The target is small ribosomal subunit protein bS6 from Alphaproteobacteria.

Target sequence: MSLYEHVIISRPDISSSQVEEIVQNINSKVQNMGGTIEGAEYWGLRNLAYRMKKNRKAHYNLLKINAEASVIHELERQHRINEDILRYMSIRVDEFSEDPSPIMKKREERKRREREDR

Starting minibinder sequence: SEKEDREFAQRIYNLTMKELKGYDKYDVHYLARLILMQMVASGEYSISGVIKFLKNNIDDMSPELKKLAKKFIKVLKKQ

Predicted starting complex, target first:
């Protein structure tokens, strides 16, 4: 078992519902293969941070996965043929940060307060 | 190739953890994630690409993150 940070970059023209489905399908696949999702961050529909030629938006997701390497390889195989996924990358890490990134922390706190006020 | 891109991204991550050891862990992980996201988003997996990204964004960074980015640029130039 190893720890991975798994990045998925998806087409900007898919709905938030479709992004959620992509993430849920990944979650289910990881669990079915004996791994765990230890965290999930949605970085939003964003411009690519550095572009020399033109602005391009995409959906950004980061998943923190504890699994065997074979699970990561199967996810990459599935992403390779998914027309909605533009790019993906997995790296092995020694530990996860327990705090979300500053951008994601601010965004997650806003969403949590909105749900609690209902 | 996809394998070469992954090996490069992994090498950059390992290099950030190794060369910035002793700094605040949160800041080091954040820098590593920013670099990873930029490589994946751009599809460019190169030392010069990472240096360009860091230099172009350094003025928008907090003082702590800027310090790490400057140090990592020096590390990358030796590669």
């Amino acid at each position: 078992m190893s720890l991975y940070e798994h990045v998925i970059i998806s087409r900007p023209d898919i709905s938030s519902s479709q992004v959620e489905e992509i993430v849920q399908n990944i979650n289910s696949k990881v669990q079915n293969m004996g791994g765990t999702i230890e965290g999930a961050e949605y970085w939003g529909l964003r411009n690519l941070a550095y572009r020399m030629k033109k602005n391009r938006k995409a959906h950004y997701n980061l998943l923190k996965i504890n699994a065997e390497a074979s699970v990561i390889h199967e996810l990459e195989r599935q992403h390779r043929i998914n027309e909605d996924i533009l790019r993906y990358m997995s790296i092995r890490v020694d530990e996860f940060s327990e705090d979300p990134s500053p951008i994601m922390k601010k965004r997650e706190e806003r969403k949590r307060r909105e749900r609690e006020d209902r | 190739s996809e394998k070469e891109d992954r090996e490069f991204a992994q090498r950059i991550y390992n290099l950030t953890m190794k060369e910035l050891k002793g700094y605040d862990k949160y800041d080091v992980h954040y820098l590593a994630r920013l670099i990873l996201m930029q490589m994946v988003a751009s599809g460019e997996y190169s030392i010069s690409g990472v240096i360009k990204f860091l230099k172009n964004n350094i003025d928008d960074m907090s003082p702590e993150l800027k310090k790490l980015a400057k140090k990592f640029i020096k590390v990358l130039k030796k590669q």

All structures and effects on binding described here were predicted by computation, and none was measured.

## Mutant 1: S42T

The S42T mutant was predicted to bind about as strongly as the starting design, which remained the running best. In the binder's second helix, Ser42 had made a backbone hydrogen bond to target Arg87. Threonine instead rested against target Ala49, while binder Phe53 reached target Tyr50, apparently an even exchange.

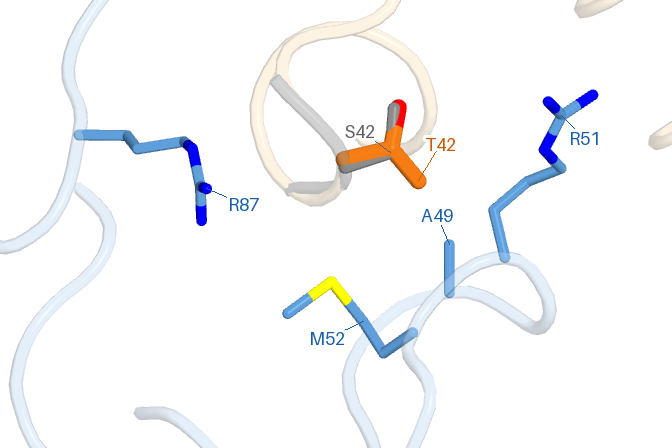
S42T beside target Ala49 and Arg87, with the old side chain in gray, the new one in orange and target residues in blue. The close-ups each come from a single predicted structure, whose polar contacts are dashed; some don't hold up in repeat predictions, and the text doesn't count them.

## Mutant 2: E2Q/D5T/Y26H/N56S

No real effect on affinity was expected from E2Q/D5T/Y26H/N56S, and the changes were dropped. Binder Gln2 lost the glutamate's salt bridge to target Arg80 and hydrogen bond to Tyr88. His26 only grazed target Asp99, Ser56 let go of target Tyr50, and position 5 stayed marginal. The lost contacts seemed to contribute little overall.

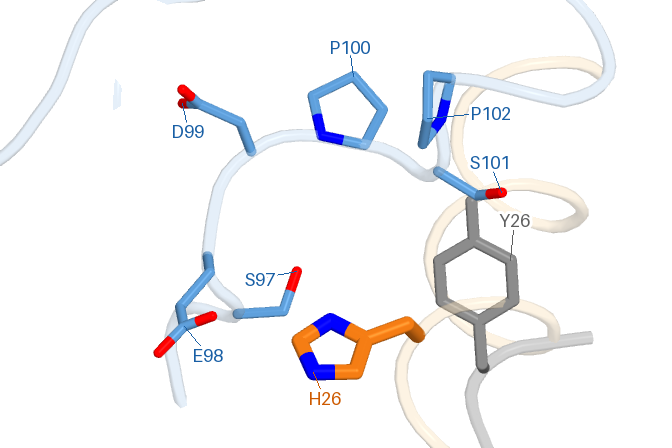
Y26H beside the target stretch from Ser97 to Pro102.

## Mutant 3: G43E

The model suggested that G43E left affinity higher than before, and this mutant became the running best. Gly43, in a binder loop, had scarcely reached target Arg87. Glutamate lay against that arginine and formed a salt bridge with it, which probably explains the gain. Elsewhere, binder Arg33 traded a salt bridge with target Glu41 for a hydrogen bond to Ser101, and binder Ser42 lost its bond to Arg87.

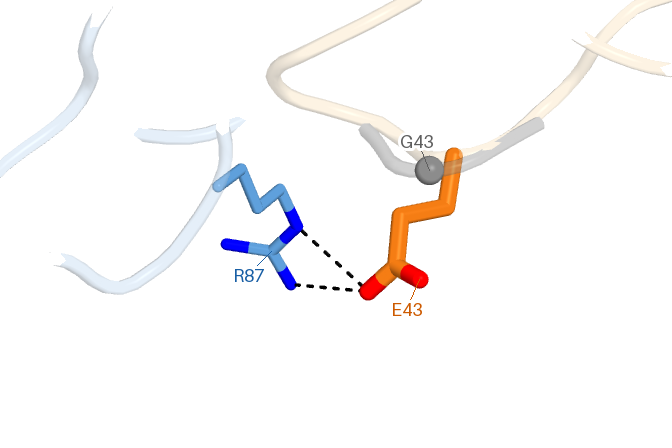
G43E beside target Arg87.

## Mutant 4: Y26P/D27A/Q38A/M61F

The computed affinity of Y26P/D27A/Q38A/M61F, set against the running best, came out ahead, and all four changes were carried forward with G43E. Binder Tyr26 had lain along target residues Asp99 to Pro102 and hydrogen-bonded to the Pro100 backbone, whereas proline touched only Asp99. Gln38 had brushed target Ala49, but Ala38 settled against target Tyr50, and neighboring Met37 reached target Leu48. Positions 27 and 61 had no lasting target contact before or after.

Closer nonpolar packing may have helped, as may a rigid proline near the start of the second helix, but no change was tested alone.

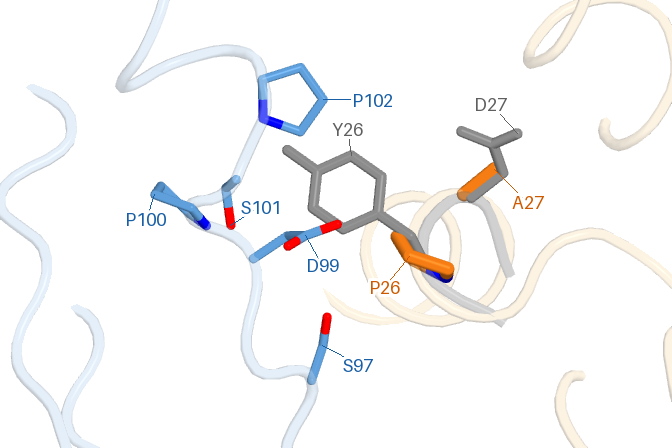
Y26P/D27A near target Asp99, Pro100, Ser101 and Pro102.

## Mutant 5: A9M/M37L/E44Y/G49L

The predicted outcome of A9M/M37L/E44Y/G49L was a large loss of binding, and the mutant was discarded. Binder Met37 had occupied a hydrophobic patch formed by target Val7, Trp43, Leu48, Tyr60 and Leu62. The shorter, branched leucine no longer reached Leu62. Tyr44 lost the glutamate's packing and backbone hydrogen bond with target Tyr50, which Leu49 now contacted, while Met9 stayed on target Met89. Poorer filling of the patch or disruption around Tyr50 could have been responsible.

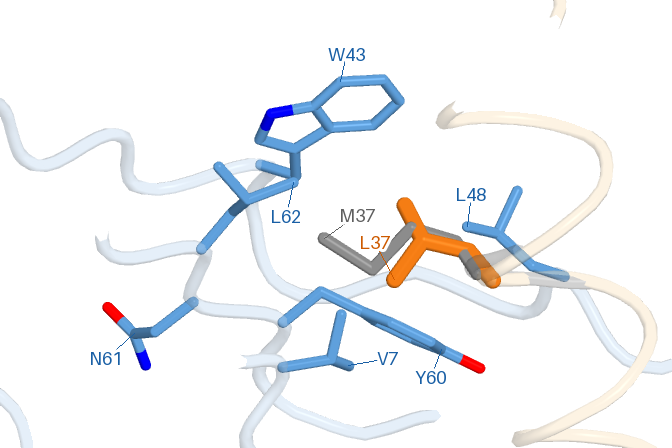
M37L among target Val7, Trp43, Leu48, Tyr60 and Leu62.

## Mutant 6: K25R

With K25R on the binder, modelled binding was flat against the running best, so lysine stayed. Arginine preserved the salt bridge to target Glu95, as suits another long, positive side chain. Binder Ser42 gained a backbone hydrogen bond to target Arg51, while binder Val40 lost its own to target Arg87.

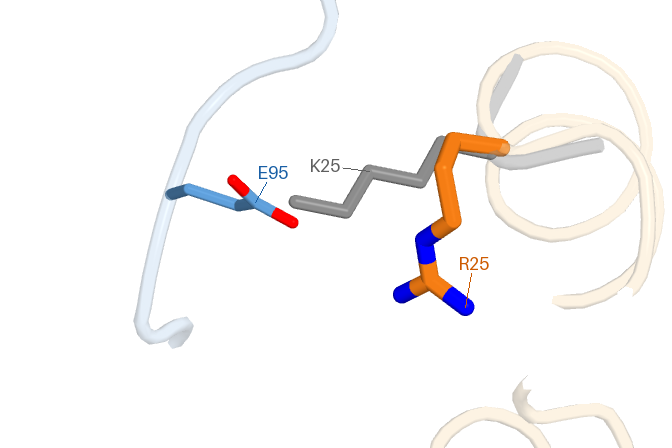
K25R beside target Glu95.

## Mutant 7: Y13E/R33S/S42K/E44D

The Y13E/R33S/S42K/E44D mutant was predicted to bind far less strongly than the running best and was set aside. It could not be placed reliably on the target, so only the old contacts offer clues. Binder Tyr13 had covered target Ile91 and Val93, a nonpolar surface ill suited to glutamate. Arg33 had paired with target Glu5 and lain against Trp43 and Leu62, roles for which serine lacks the charge and length. Binder Ser42 and Glu44 had both held target Tyr50. Any of these changes might have contributed.

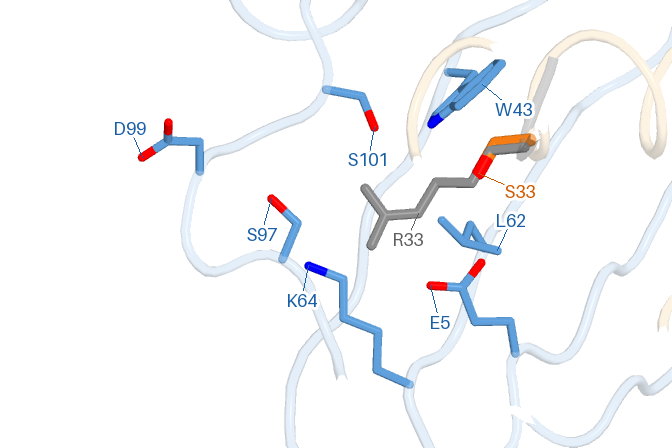
R33S, with the mutant laid onto the earlier design's pose, near target Glu5, Trp43, Leu62 and Ser101.

## Mutant 8: Q10Y/Y30V/L34D/A41G

The computed effect of Q10Y/Y30V/L34D/A41G on affinity was strongly detrimental, and the running best stood. Binder Tyr10 lacked the glutamine's hydrogen bond to the target Arg92 backbone. Val30 lost the tyrosine's contacts with target Trp43 and Ile103, and Gly41 lost the alanine's with target Ala49 and Tyr60. Where Leu34 had met target Leu48, aspartate put a charge against Trp43. Thinner, more polar packing along the second helix is a plausible cause, and new salt bridges elsewhere did not make up the loss.

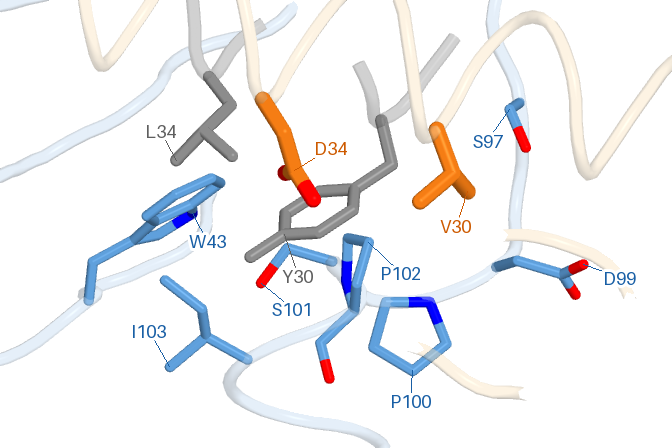
Y30V/L34D near target Trp43, Ser101, Pro102 and Ile103.

## Mutant 9: A41H

The model suggested that A41H left affinity where it was, and alanine was retained. Histidine kept the contacts with target Ala49 and Tyr60, reached Ile9 and hydrogen-bonded to Tyr60. However, the backbone bond to target Arg87 disappeared, as did contact between binder His29 and target Glu95. The site evidently had room for a ring, but gains and losses may have cancelled.

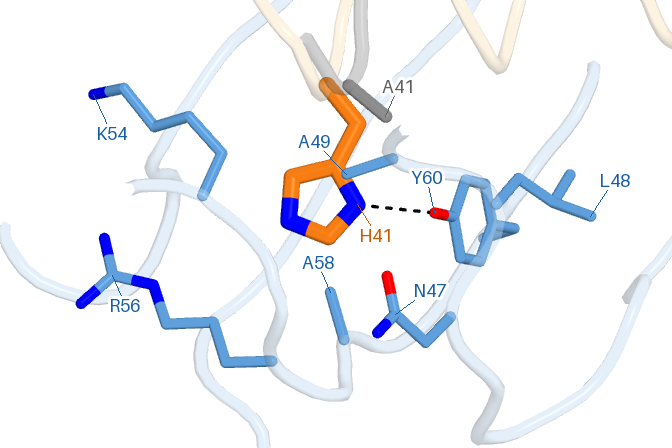
A41H near target Leu48, Ala49 and Tyr60.

## Mutant 10: E44Q

Set against the running best, the predicted affinity of E44Q came out even, and the change was not kept. Binder Glu44 had packed against target Tyr50 and bonded to it through the backbone, whereas glutamine leaned on target Met52. Neither the negative charge nor that particular bond appeared essential.

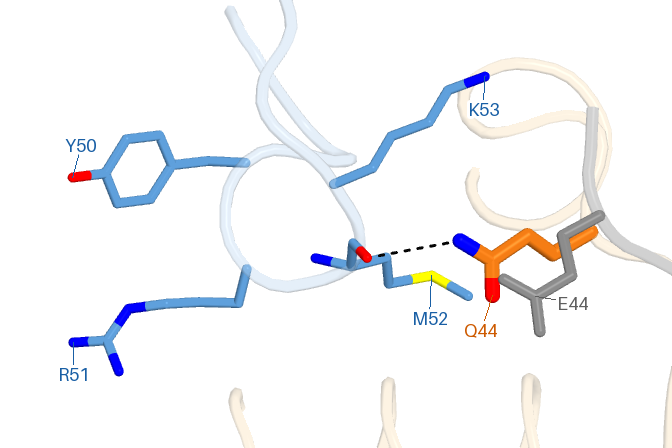
E44Q beside the target loop from Tyr50 to Lys53.

## Mutant 11: E2Q

The expected outcome of E2Q alone was no real change in binding, so Glu2 remained. Glutamine gave up the salt bridge to target Arg80 and the hydrogen bond to Tyr88, only skimming both residues. Polar pairs near a helix end often gain little over contact with water, which may have applied here.

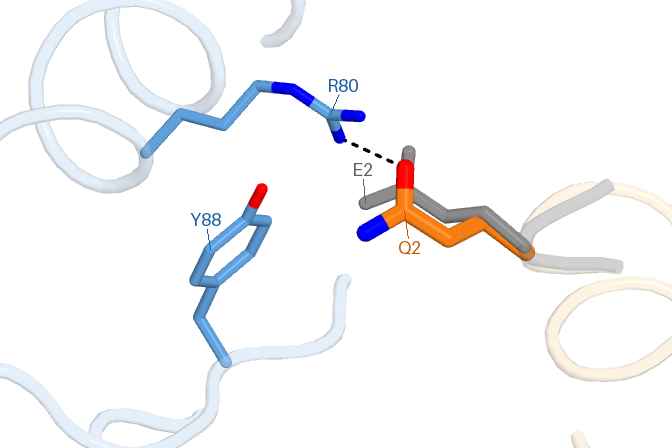
E2Q near target Arg80 and Tyr88.

## Mutant 12: L34V/L36Q/S42A/Y45H

With L34V/L36Q/S42A/Y45H on the binder, predicted binding was sharply down against the running best, and the changes were rejected. Val34 fell short of target Leu48, which leucine had touched. Gln36 still met target Val7 and Ile91, but offered a polar amide where leucine had matched their hydrocarbon side chains. His45 largely lost the tyrosine's contact with target Met89, and Ala42 exchanged target Tyr50 for a backbone bond to Arg87. Weakened hydrophobic packing is the likely explanation, though it cannot be assigned to one change.

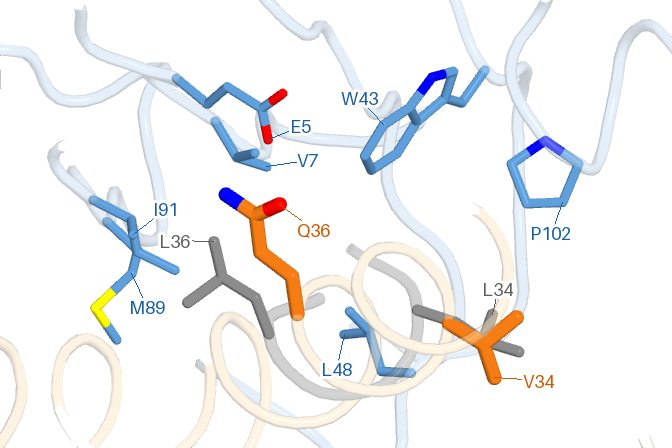
L34V/L36Q near target Val7, Leu48 and Ile91.

## Mutant 13: Y23E/R33K/M37F/S42T

The Y23E/R33K/M37F/S42T mutant was computed to bind about as strongly as the running best and was not adopted. Binder Phe37 covered the same hydrophobic patch as methionine and also touched target Asn61. Lys33 kept the arginine's packing against target Trp43 and Leu62 but paired with Glu41 instead of Glu5. Thr42 moved from target Tyr50 to Ala49 and Met52, and position 23 stayed off the interface. Keeping the chemical character of positions 33 and 37 probably made the set tolerable.

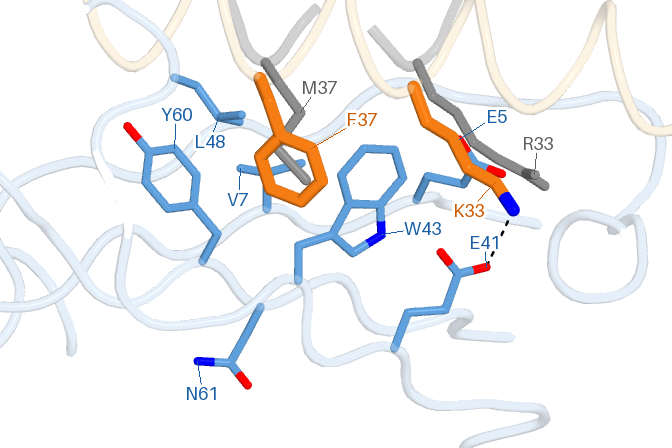
R33K/M37F among target Glu5, Val7, Glu41, Trp43 and Tyr60.

## Mutant 14: S42T

No effect on affinity was expected from S42T, now made alone on the running best, and serine was kept. Binder Ser42 had by this stage rested against target Tyr50 and hydrogen-bonded to its backbone. Threonine instead touched Ala49, Met52 and Lys54, suggesting that this target loop could be engaged in comparably useful ways.

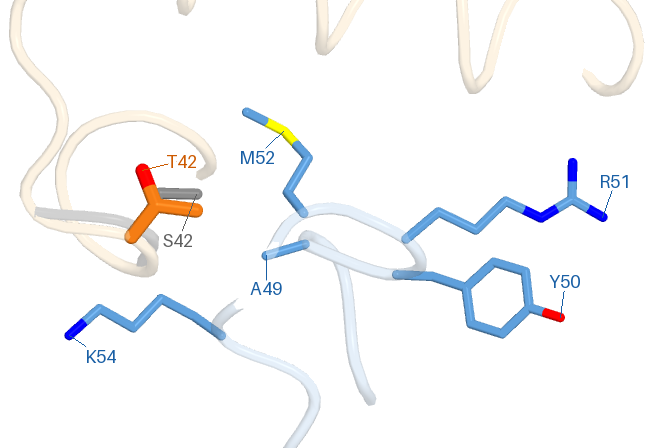
S42T beside target Ala49, Tyr50, Met52 and Lys54.

## Mutant 15: K25A

According to the model, K25A left affinity about where it was, and the running best was unchanged. Alanine removed the salt bridge to target Glu95 and made no lasting contact of its own, while binder Lys52 picked up target Tyr50. Since lysine, arginine and alanine fared alike, the bridge appeared dispensable.

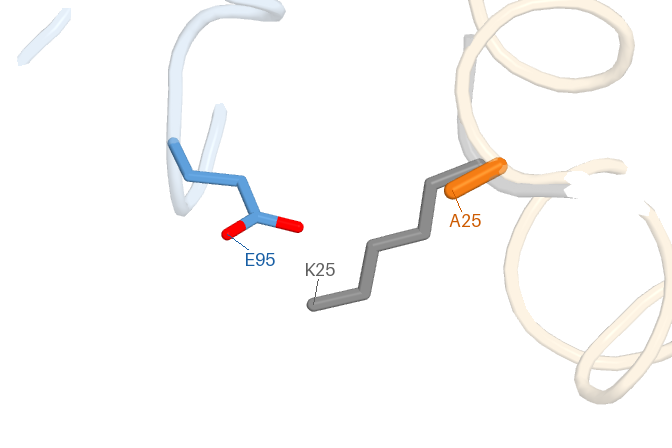
K25A near target Glu95.

## Mutant 16: E2D

The modelled affinity of E2D came out level with the running best, and glutamate again stayed. Aspartate retained the charge but, being shorter, lost the bonds to target Arg80 and Tyr88. This agreed with E2Q in suggesting that binder position 2 contributed little.

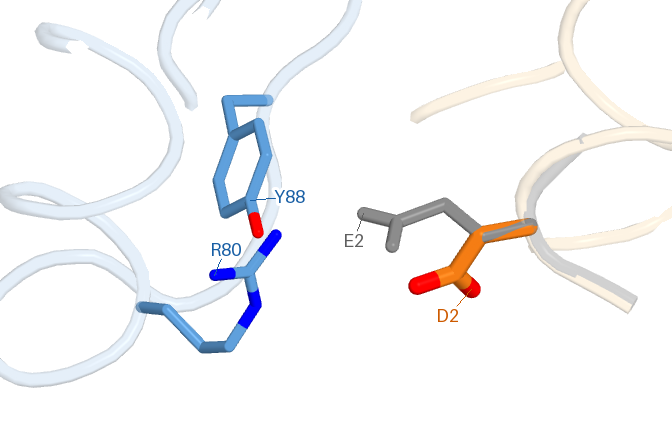
E2D near target Arg80 and Tyr88.

## Mutant 17: M37K

The predicted outcome of M37K was a loss of binding, so methionine was retained. Lysine kept contact with target Trp43 but left Val7, Leu48, Tyr60 and Leu62. The binder shifted on the target, and its Arg33 parted from target Glu5 and Trp43. Lysine resembles methionine in length and flexibility, so the likely cause was the cost of burying a charge in a hydrophobic patch.

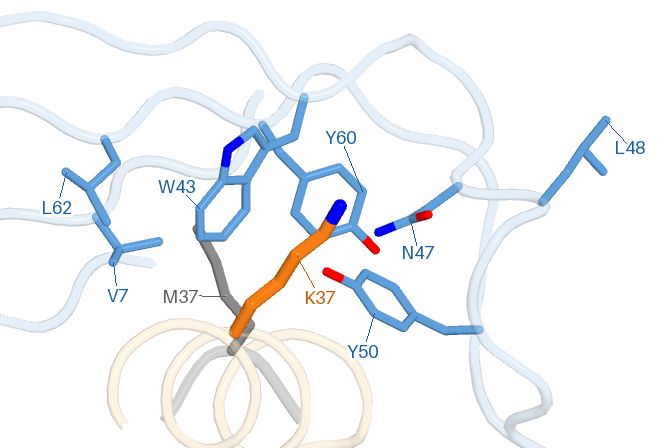
M37K near target Val7, Trp43, Leu48, Tyr60 and Leu62.

## The final design and what the target favors

The best design overall was mutant 4, carrying Y26P/D27A/Q38A/G43E/M61F relative to the start. It was predicted to bind far better than the starting design, with a confidently modelled interface.

Final sequence: SEKEDREFAQRIYNLTMKELKGYDKPAVHYLARLILMAMVASEEYSISGVIKFLKNNIDDFSPELKKLAKKFIKVLKKQ

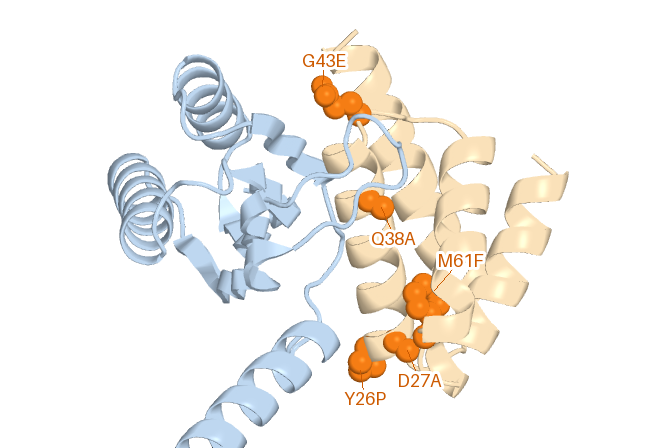
The whole final complex, with the target in pale blue, the binder in pale orange and side chains that differ from the start as orange spheres.

The predictions favored a nonpolar face on the binder's second helix, with Leu34, Leu36, Met37 and Val40 covering the target surface around Val7, Trp43, Leu48, Tyr60 and Ile91. The evidence was clearest at position 37, which suited a large, uncharged side chain: methionine or, alongside other changes, phenylalanine. Aromatic residues at binder positions 13, 30 and 45 and a long positive residue at 33 also appeared favorable, although they were changed only in groups, and Val40 was never varied.

Around this core, the predictions favored glutamate at binder position 43 opposite target Arg87, the only single change that helped, and Pro26, Ala27, Ala38 and Phe61 as a set. They were largely indifferent to the salt bridges from binder positions 2 and 25, and tolerated His41, Thr42 or Gln44. They argued against a positive charge at position 37 and against combinations that shrank the binder's hydrophobic contact residues or made them polar.